A binder for this site has to cover a greasy, methionine-rich helix while also meeting the neighboring strands, where hydrophobic side chains sit among charged groups and exposed backbone. The target is a putative beta-lactamase-inhibitor-like PepSY-like domain-containing protein from Bacteroidales.

Target sequence: MKLKRIIMGMAIMMAGVFSASASDSFSRDVSILPTVAQELIGKNFKANVSLIKVDKTLGHIDEYDVVLTDGTEISFDRQGNLKEIETSQSKSVPKGLVPASIARYITSSHKGQHIVSLERKRNGWDIELSNGIDIRFDKEGNFLRYDD

The starting design is a helical minibinder of 93 residues: SEAADAGLSPEAREIARHMRELAREDPRFRRSYEFIQRVQRLPDEEKERALASEPTRAALAEMLEIAEEKRGRDSLVFAYVRAMLVLLERAAQ

Backbone model:
């Protein structure tokens, strides 16, 4: 549900200001991110950072949620490792961020489509294509199934 | 309210304070800000639909324009409203 995911991201951003659940903090400064996340953004994206939300539990950072000016959302764990990317419908997740085996599968099996969401899971990867197809891969990047 | 702000991070407090200041300064901002506050208080399922609505986009766009005018593109309140509008506009694609 592409629309629902994006709207939930907005609701989370709004909660950090409009509801007093706010141990979370905000910044527009990319330098607050772990170095590996800064490098990932600079290497792979031309859009500027619009806002960074720092999610905390009991004062400890759990996650960084980054919104870019082109509508891309990127989340990182507290070490700066990529958790999830969601792009606008017309933009691809950058090829440098997609495991090679997954990229090969999409190129061969879904010609003309591009990846709009990539999420790392404990046991693999969730991918969403521009035509709305959801695909599950194992942690080695092998195709498992289509999801809906 | 300043008392409600006490539970917020410094950055969230700054955003909230600037929102209230802009609402006091500009009736257009106040109208849009109060609309967004009403949306935020809705039950989750209704909130999802309301956030996706054209009135919400229009309210955020108006707030963004005024935040830029009165606080500038470098302000955290501008960045916050921009991020929300950017996400909403992505959802419309």
């Amino acid at each position: 549900m592409k629309l629902k995911r994006i709207i939930m991201g907005m609701a989370i951003m709004m909660a950090g200001v409009f509801s007093a659940s706010a141990s979370d903090s905000f910044s527009r400064d990319v330098s607050i991110l772990p170095t590996v996340a800064q490098e990932l953004i600079g290497k792979n994206f031309k859009a500027n950072v619009s806002l960074i939300k720092v999610d905390k539990t009991l004062g400890h950072i759990d996650e960084y949620d980054v919104v870019l000016t082109d509508g891309t959302e990127i989340s990182f764990d507290r070490q700066g490792n990529l958790k999830e990317i969601e792009t606008s419908q017309s933009k691809s997740v950058p090829k440098g961020l997609v495991p090679a085996s997954i990229a090969r599968y999409i190129t061969s099996s879904h010609k003309g489509q591009h990846i709009v969401s990539l999420e790392r899971k404990r046991n693999g990867w969730d991918i969403e294509l521009s035509n709305g197809i959801d695909i599950r891969f194992d942690k080695e990047g092998n195709f498992l199934r289509y999801d809906d | 309210s300043e008392a409600a702000d006490a539970g917020l991070s410094p950055e969230a407090r700054e955003i909230a304070r600037h929102m209230r200041e802009l609402a006091r300064e500009d009736p257009r901002f106040r109208r849009s800000y109060e609309f967004i506050q009403r949306v935020q208080r809705l039950p989750d399922e209704e909130k999802e639909r309301a956030l996706a609505s054209e009135p919400t986009r229009a309210a955020l766009a108006e707030m963004l324009e005024i935040a830029e005018e009165k606080r500038g593109r470098d302000s955290l309140v501008f960045a916050y409203v921009r991020a929300m509008l950017v996400l909403l506009e992505r959802a419309a694609q």

All structures and binding outcomes here are computed, not measured. Substitutions are always in the binder, and each design is compared with the best so far, the working design.

We begin with p.Gln40Gly in helix 2, where glutamine rests against target Met14 and Phe18. The variant shows a large gain in predicted affinity and becomes the working design. Gly40 only grazes target Ala11, Ile12 and Ala15, but the pose shifts: binder Leu8, Ile15 and Ile36 now meet target Phe18, Met13 and Met14, respectively, while some earlier contacts disappear. Removing the side chain probably lets the target helix settle differently.

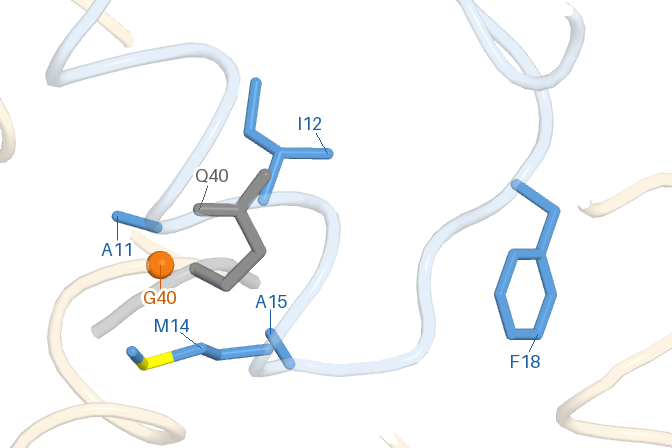
Binder p.Gln40Gly, with the old residue in gray, the new one in orange, and target Ala11, Ile12, Met14, Ala15 and Phe18 in blue. In every panel, a dashed line is a polar contact in that particular model; the discussion ignores those that don't recur across predictions.

Next come p.Tyr33Leu in helix 2 and p.Tyr80Phe in helix 5. These tyrosines hydrogen-bond to the backbone of target Met14 and Met10, respectively. With both substitutions in place, the binder is predicted to underperform the working design. Phe80 keeps the hydrophobic contacts, but Leu33 hardly reaches target Met14. Both hydrogen bonds are gone, and either loss could matter.

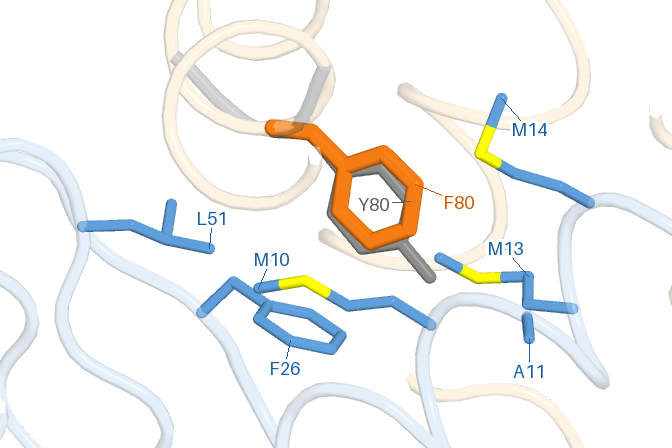
Binder p.Tyr80Phe among target Met10, Met13, Met14 and Phe26.

The pair p.Glu11Trp and p.Asp74Tyr replaces a helix 1 glutamate lying against target Phe26 and a loop aspartate whose backbone bonds to target Arg28. The predicted outcome is a large loss of affinity. No reliable pose emerges, so contacts cannot explain it.

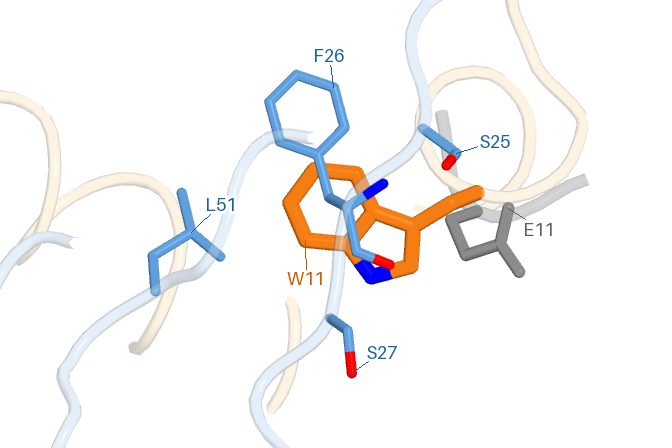
Binder p.Glu11Trp laid onto the earlier pose, near target Ser25, Phe26, Ser27 and Leu51.

Taken alone, p.Asp74Tyr changes only the residue bonded to target Arg28. Predicted binding drops. Tyr74 finds no lasting partner, and although binder Ser75 now bonds to that arginine, contacts with target Met13, Met14 and Phe18 are lost. The aspartate may help set the loop's shape. This milder loss suggests that Trp11 added to the previous one.

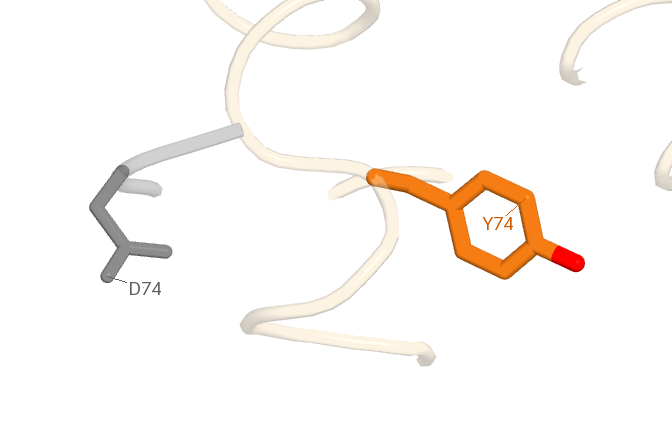
Binder p.Asp74Tyr, with the old binder laid onto the new pose and no target residue close enough to draw.

Another design combines p.Ser9Leu and p.Tyr33Phe. Loop residue Ser9 bonds to the backbone of target Asp24, and binder Tyr33 to that of target Met14. This variant loses predicted affinity. Both replacements still touch their partners but lack hydroxyls, suggesting that packing does not make up for at least one of those bonds.

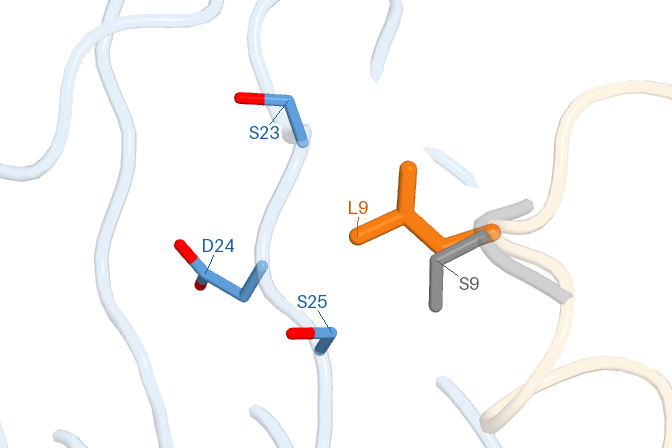
Binder p.Ser9Leu beside target Ser23, Asp24 and Ser25.

Now take p.Glu48Gln and p.Met84Tyr. Glu48 in helix 3 has no consistent contact, while Met84 in helix 5 sits against target Met10, Ala11 and Met14. With these in place, the binder is expected to roughly match the working design, and neither is kept. Gln48 reaches target Leu3 and Met8, and Tyr84 retains the methionine's partners, so there seems to be room for a ring.

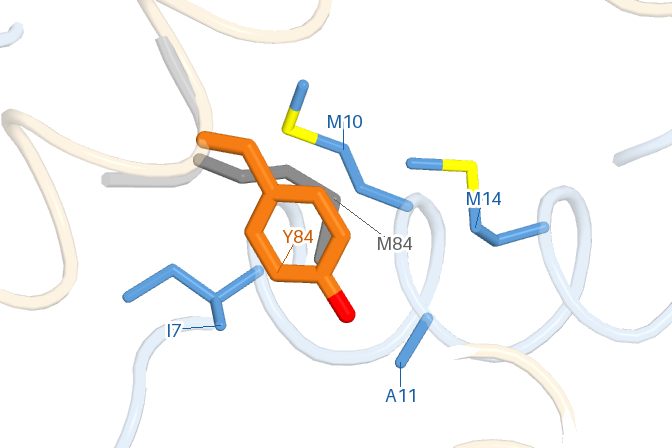
Binder p.Met84Tyr with target Ile7, Met10, Ala11 and Met14.

Two loop substitutions, p.Leu8Ser and p.Ser75Asn, replace a leucine touching target Phe18 and a serine skimming target Arg28. The prediction is a loss of affinity. Ser8 bonds to the backbone of target Ala20, Asn75 stays peripheral, and binder Ala12 and Ile15 leave target Phe26 and Met13. The rearranged packing may cost more than the new bond returns.

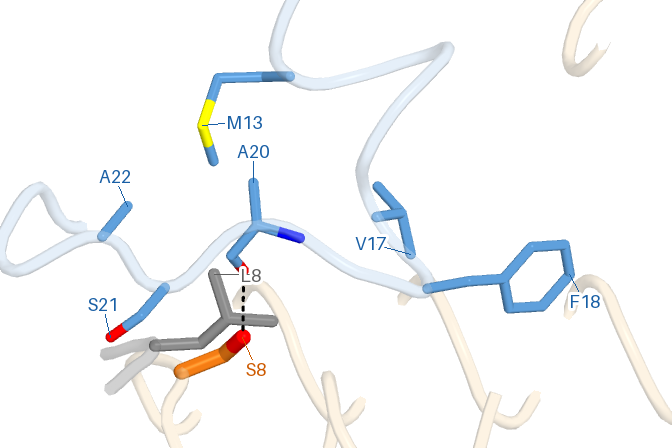
Binder p.Leu8Ser near target Val17, Phe18, Ala20 and Ala22.

With p.Asp74Trp and p.Arg90Glu, the loop aspartate by target Arg28 changes alongside a helix 5 arginine that forms salt bridges with target Glu73 and Glu86. Modelled binding drops sharply, and no dependable pose is found. Repulsion between carboxylates is plausible, but position 74 has already proved sensitive by itself.

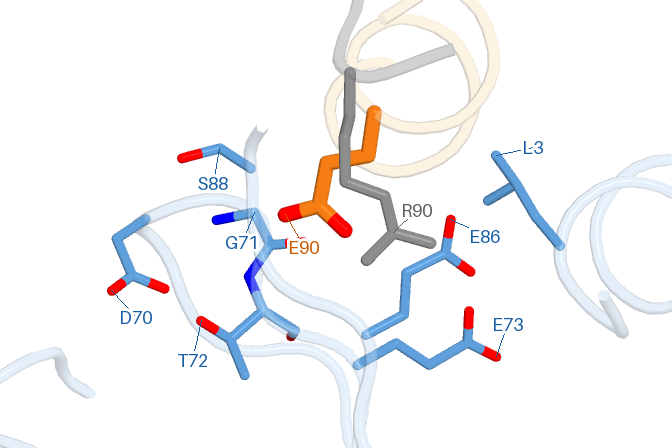
Binder p.Arg90Glu laid onto the earlier pose, near target Gly71, Glu73 and Glu86.

The single substitution p.Glu11Lys reverses the charge beside target Phe26. The variant suffers a large loss of predicted affinity. Without a trustworthy pose the reason is uncertain, though nearby target Arg28 might favor an acid over either lysine or tryptophan.

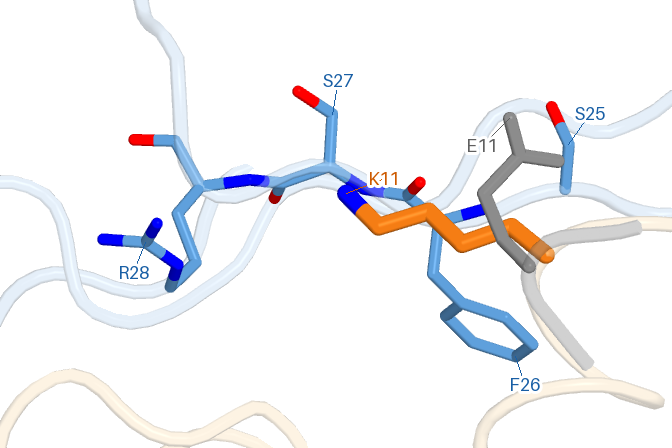
Binder p.Glu11Lys laid onto the earlier pose, beside target Ser25, Phe26, Ser27 and Arg28.

Consider p.Met19Leu with p.Arg90Lys. Met19 in helix 1 touches target Met14, while binder Arg90 supplements its salt bridges with bonds to the backbone of target Gly71 and Glu86. With both in place, the binder is predicted to outbind the working design, and both substitutions carry forward. Leu19 keeps the methionine contact, and Lys90 keeps the backbone bonds and the bridge to target Glu73. Such similar contacts do not explain the gain or show which substitution supplies it.

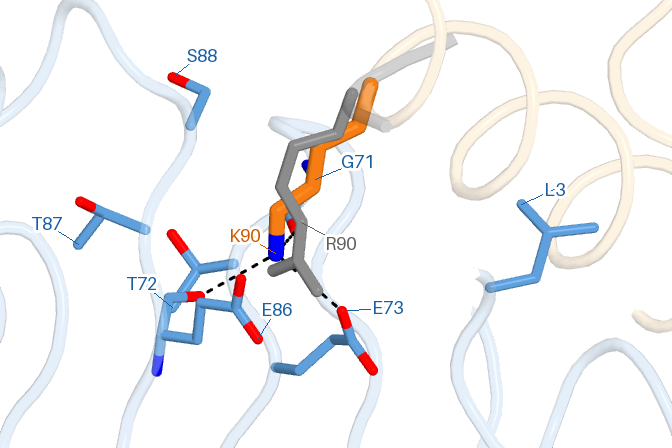
Binder p.Arg90Lys with target Gly71, Glu73, Glu86 and Ser88.

In helix 3, p.Lys47Leu replaces a lysine lying along target Met8. The predicted outcome is essentially unchanged affinity, so lysine stays. Leucine also reaches target Ile12, but extra hydrophobic contact here apparently buys little.

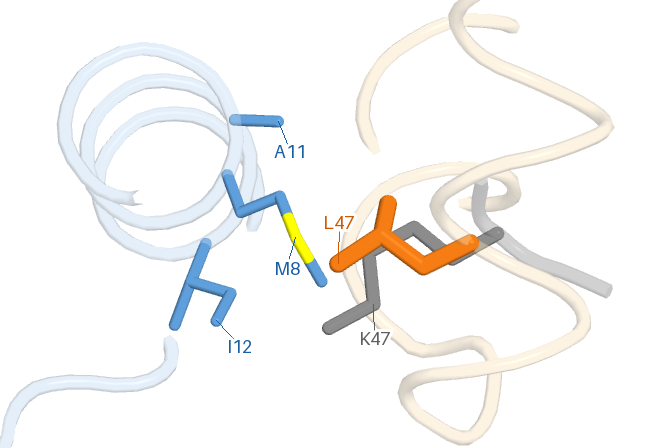
Binder p.Lys47Leu beside target Met8, Ala11 and Ile12.

The combination of p.Ala4Ile and p.Lys47Glu alters a loop alanine at the edge of target Phe18 and that same lysine. Computed binding drops. Ile4 now rests on target Phe18 and binder Glu47 still meets target Met8, so the contacts offer no clear cause. Either the negative charge or the bulkier loop residue could be responsible.

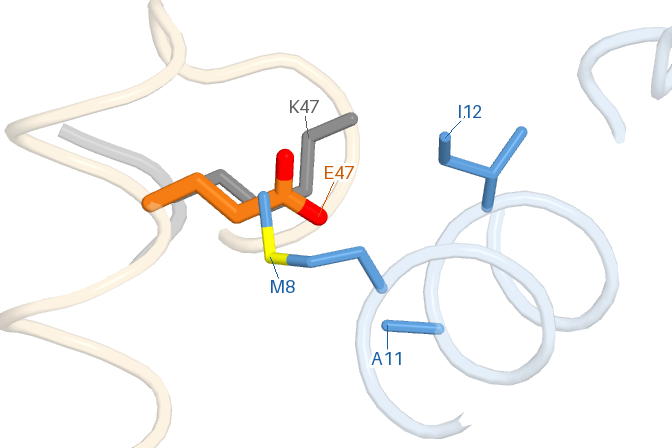
Binder p.Lys47Glu beside target Met8, Ala11 and Ile12.

Pairing p.Lys47Arg with p.Leu88Ser changes the lysine on target Met8 and a helix 5 leucine on target Ile7. The variant gains predicted affinity and becomes the working design. Arg47 spans target Met8 and Ile12, while binder Ser88 makes only slight contact. Binder Glu48 and Leu51 also pick up target Met8, and binder Tyr33 meets target Met14. The target helix may be better seated, though neither substitution can be credited alone.

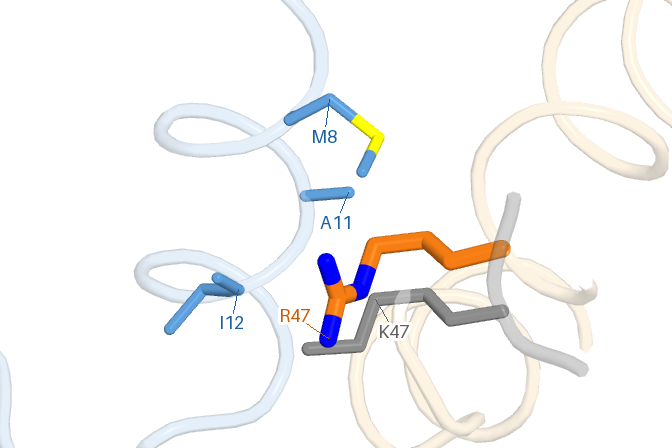
Binder p.Lys47Arg beside target Met8, Ala11 and Ile12.

On the side of helix 5 facing the strands, p.Ala83Met and p.Val86Gln replace an alanine against target Leu51 and a valine brushing target Val67, Leu68, Thr69 and Gly71. With these in place, the binder is predicted to fall far short of the working design. Met83 adds target Met10 and Val67, and binder Gln86 bonds to target Ser50 and Thr69. However, binder Leu76, Arg82 and Leu87 lose interactions, suggesting that the added bulk disturbs the helix's fit.

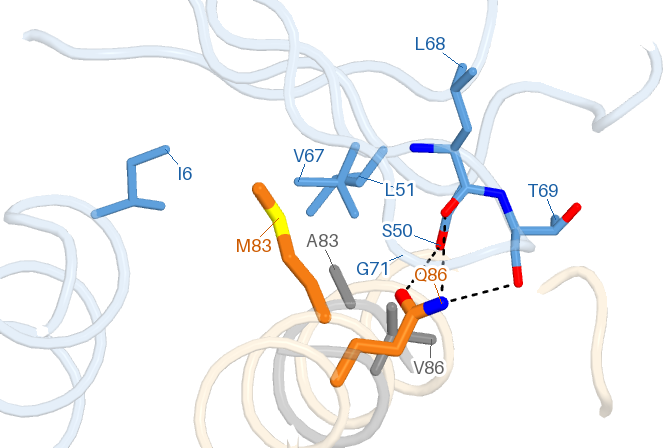
Binder p.Ala83Met and p.Val86Gln near target Ser50, Leu51, Val67 and Thr69.

Also in helix 5, p.Tyr80Ile and p.Met84Val replace residues that together cover target Met10, Ala11, Met13, Met14 and Phe26. The prediction is a large loss of affinity. Ile80 touches only target Met14 and Leu51 and lacks the backbone bond, while binder Val84 misses target Ala11. These shorter, beta-branched residues probably fill the space poorly, and they are also less suited to a helix than methionine.

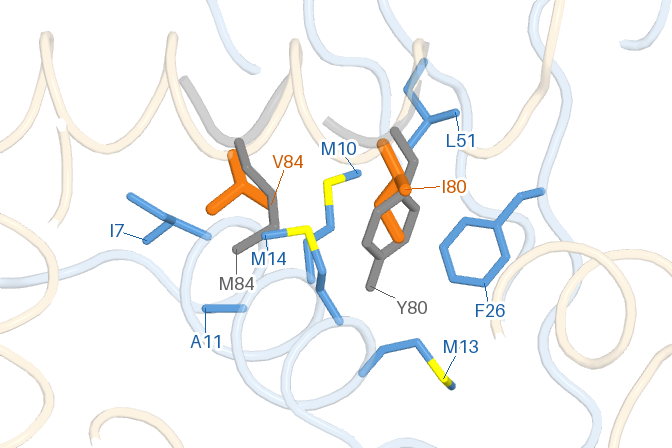
Binder p.Tyr80Ile and p.Met84Val among target Met10, Ala11, Met13, Met14 and Phe26.

In the design with p.Leu8Val and p.Lys90Gln, the outgoing leucine touches target Ala22 and the lysine bridges target Glu73 and Glu86. Predicted binding drops. Val8 scarcely reaches its partner, and Gln90 bonds to the backbone of target Thr87 but forms no salt bridges. Losing the charge is a likely cause, although the shorter loop residue may contribute.

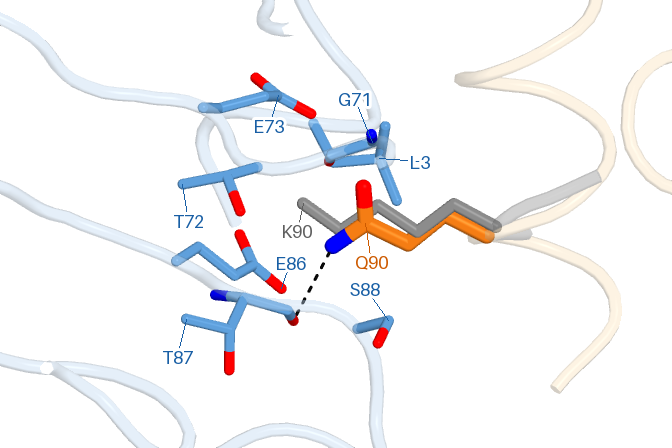
Binder p.Lys90Gln with target Glu73, Glu86, Thr87 and Ser88.

The best design overall carries p.Met19Leu, p.Gln40Gly, p.Lys47Arg, p.Leu88Ser and p.Arg90Lys. It is predicted to bind far better than the start, with a confidently modelled interface.

Final sequence: SEAADAGLSPEAREIARHLRELAREDPRFRRSYEFIQRVGRLPDEERERALASEPTRAALAEMLEIAEEKRGRDSLVFAYVRAMLVLSEKAAQ

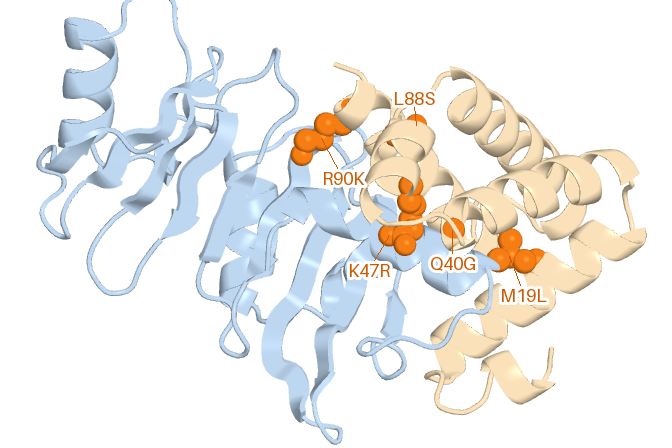
The final complex, with the target pale blue, the binder pale orange and the side chains that differ from the start as orange spheres.

The predictions favor a binder that leaves room for the target helix with glycine at position 40, then surrounds it with hydrophobic side chains. Binder Ile15, Leu19, Tyr33, Ile36, Leu51, Tyr80 and Met84 provide that cover, especially around target Met14. Along the target strands, they favor glutamate at binder position 11, compact residues at 83 and 86, and a positive charge at 90 facing target Glu73 and Glu86. Binder Leu8, Ser9 and Asp74 are worth retaining in the loops, as is Arg47 in helix 3.

The models disfavor lysine at 11 and tyrosine at 74. With less certainty, because the substitutions come in pairs, they also argue against removing the hydroxyls at 9, 33 and 80, shortening 80 and 84, enlarging 83 and 86, or placing an acid at 47 or 90.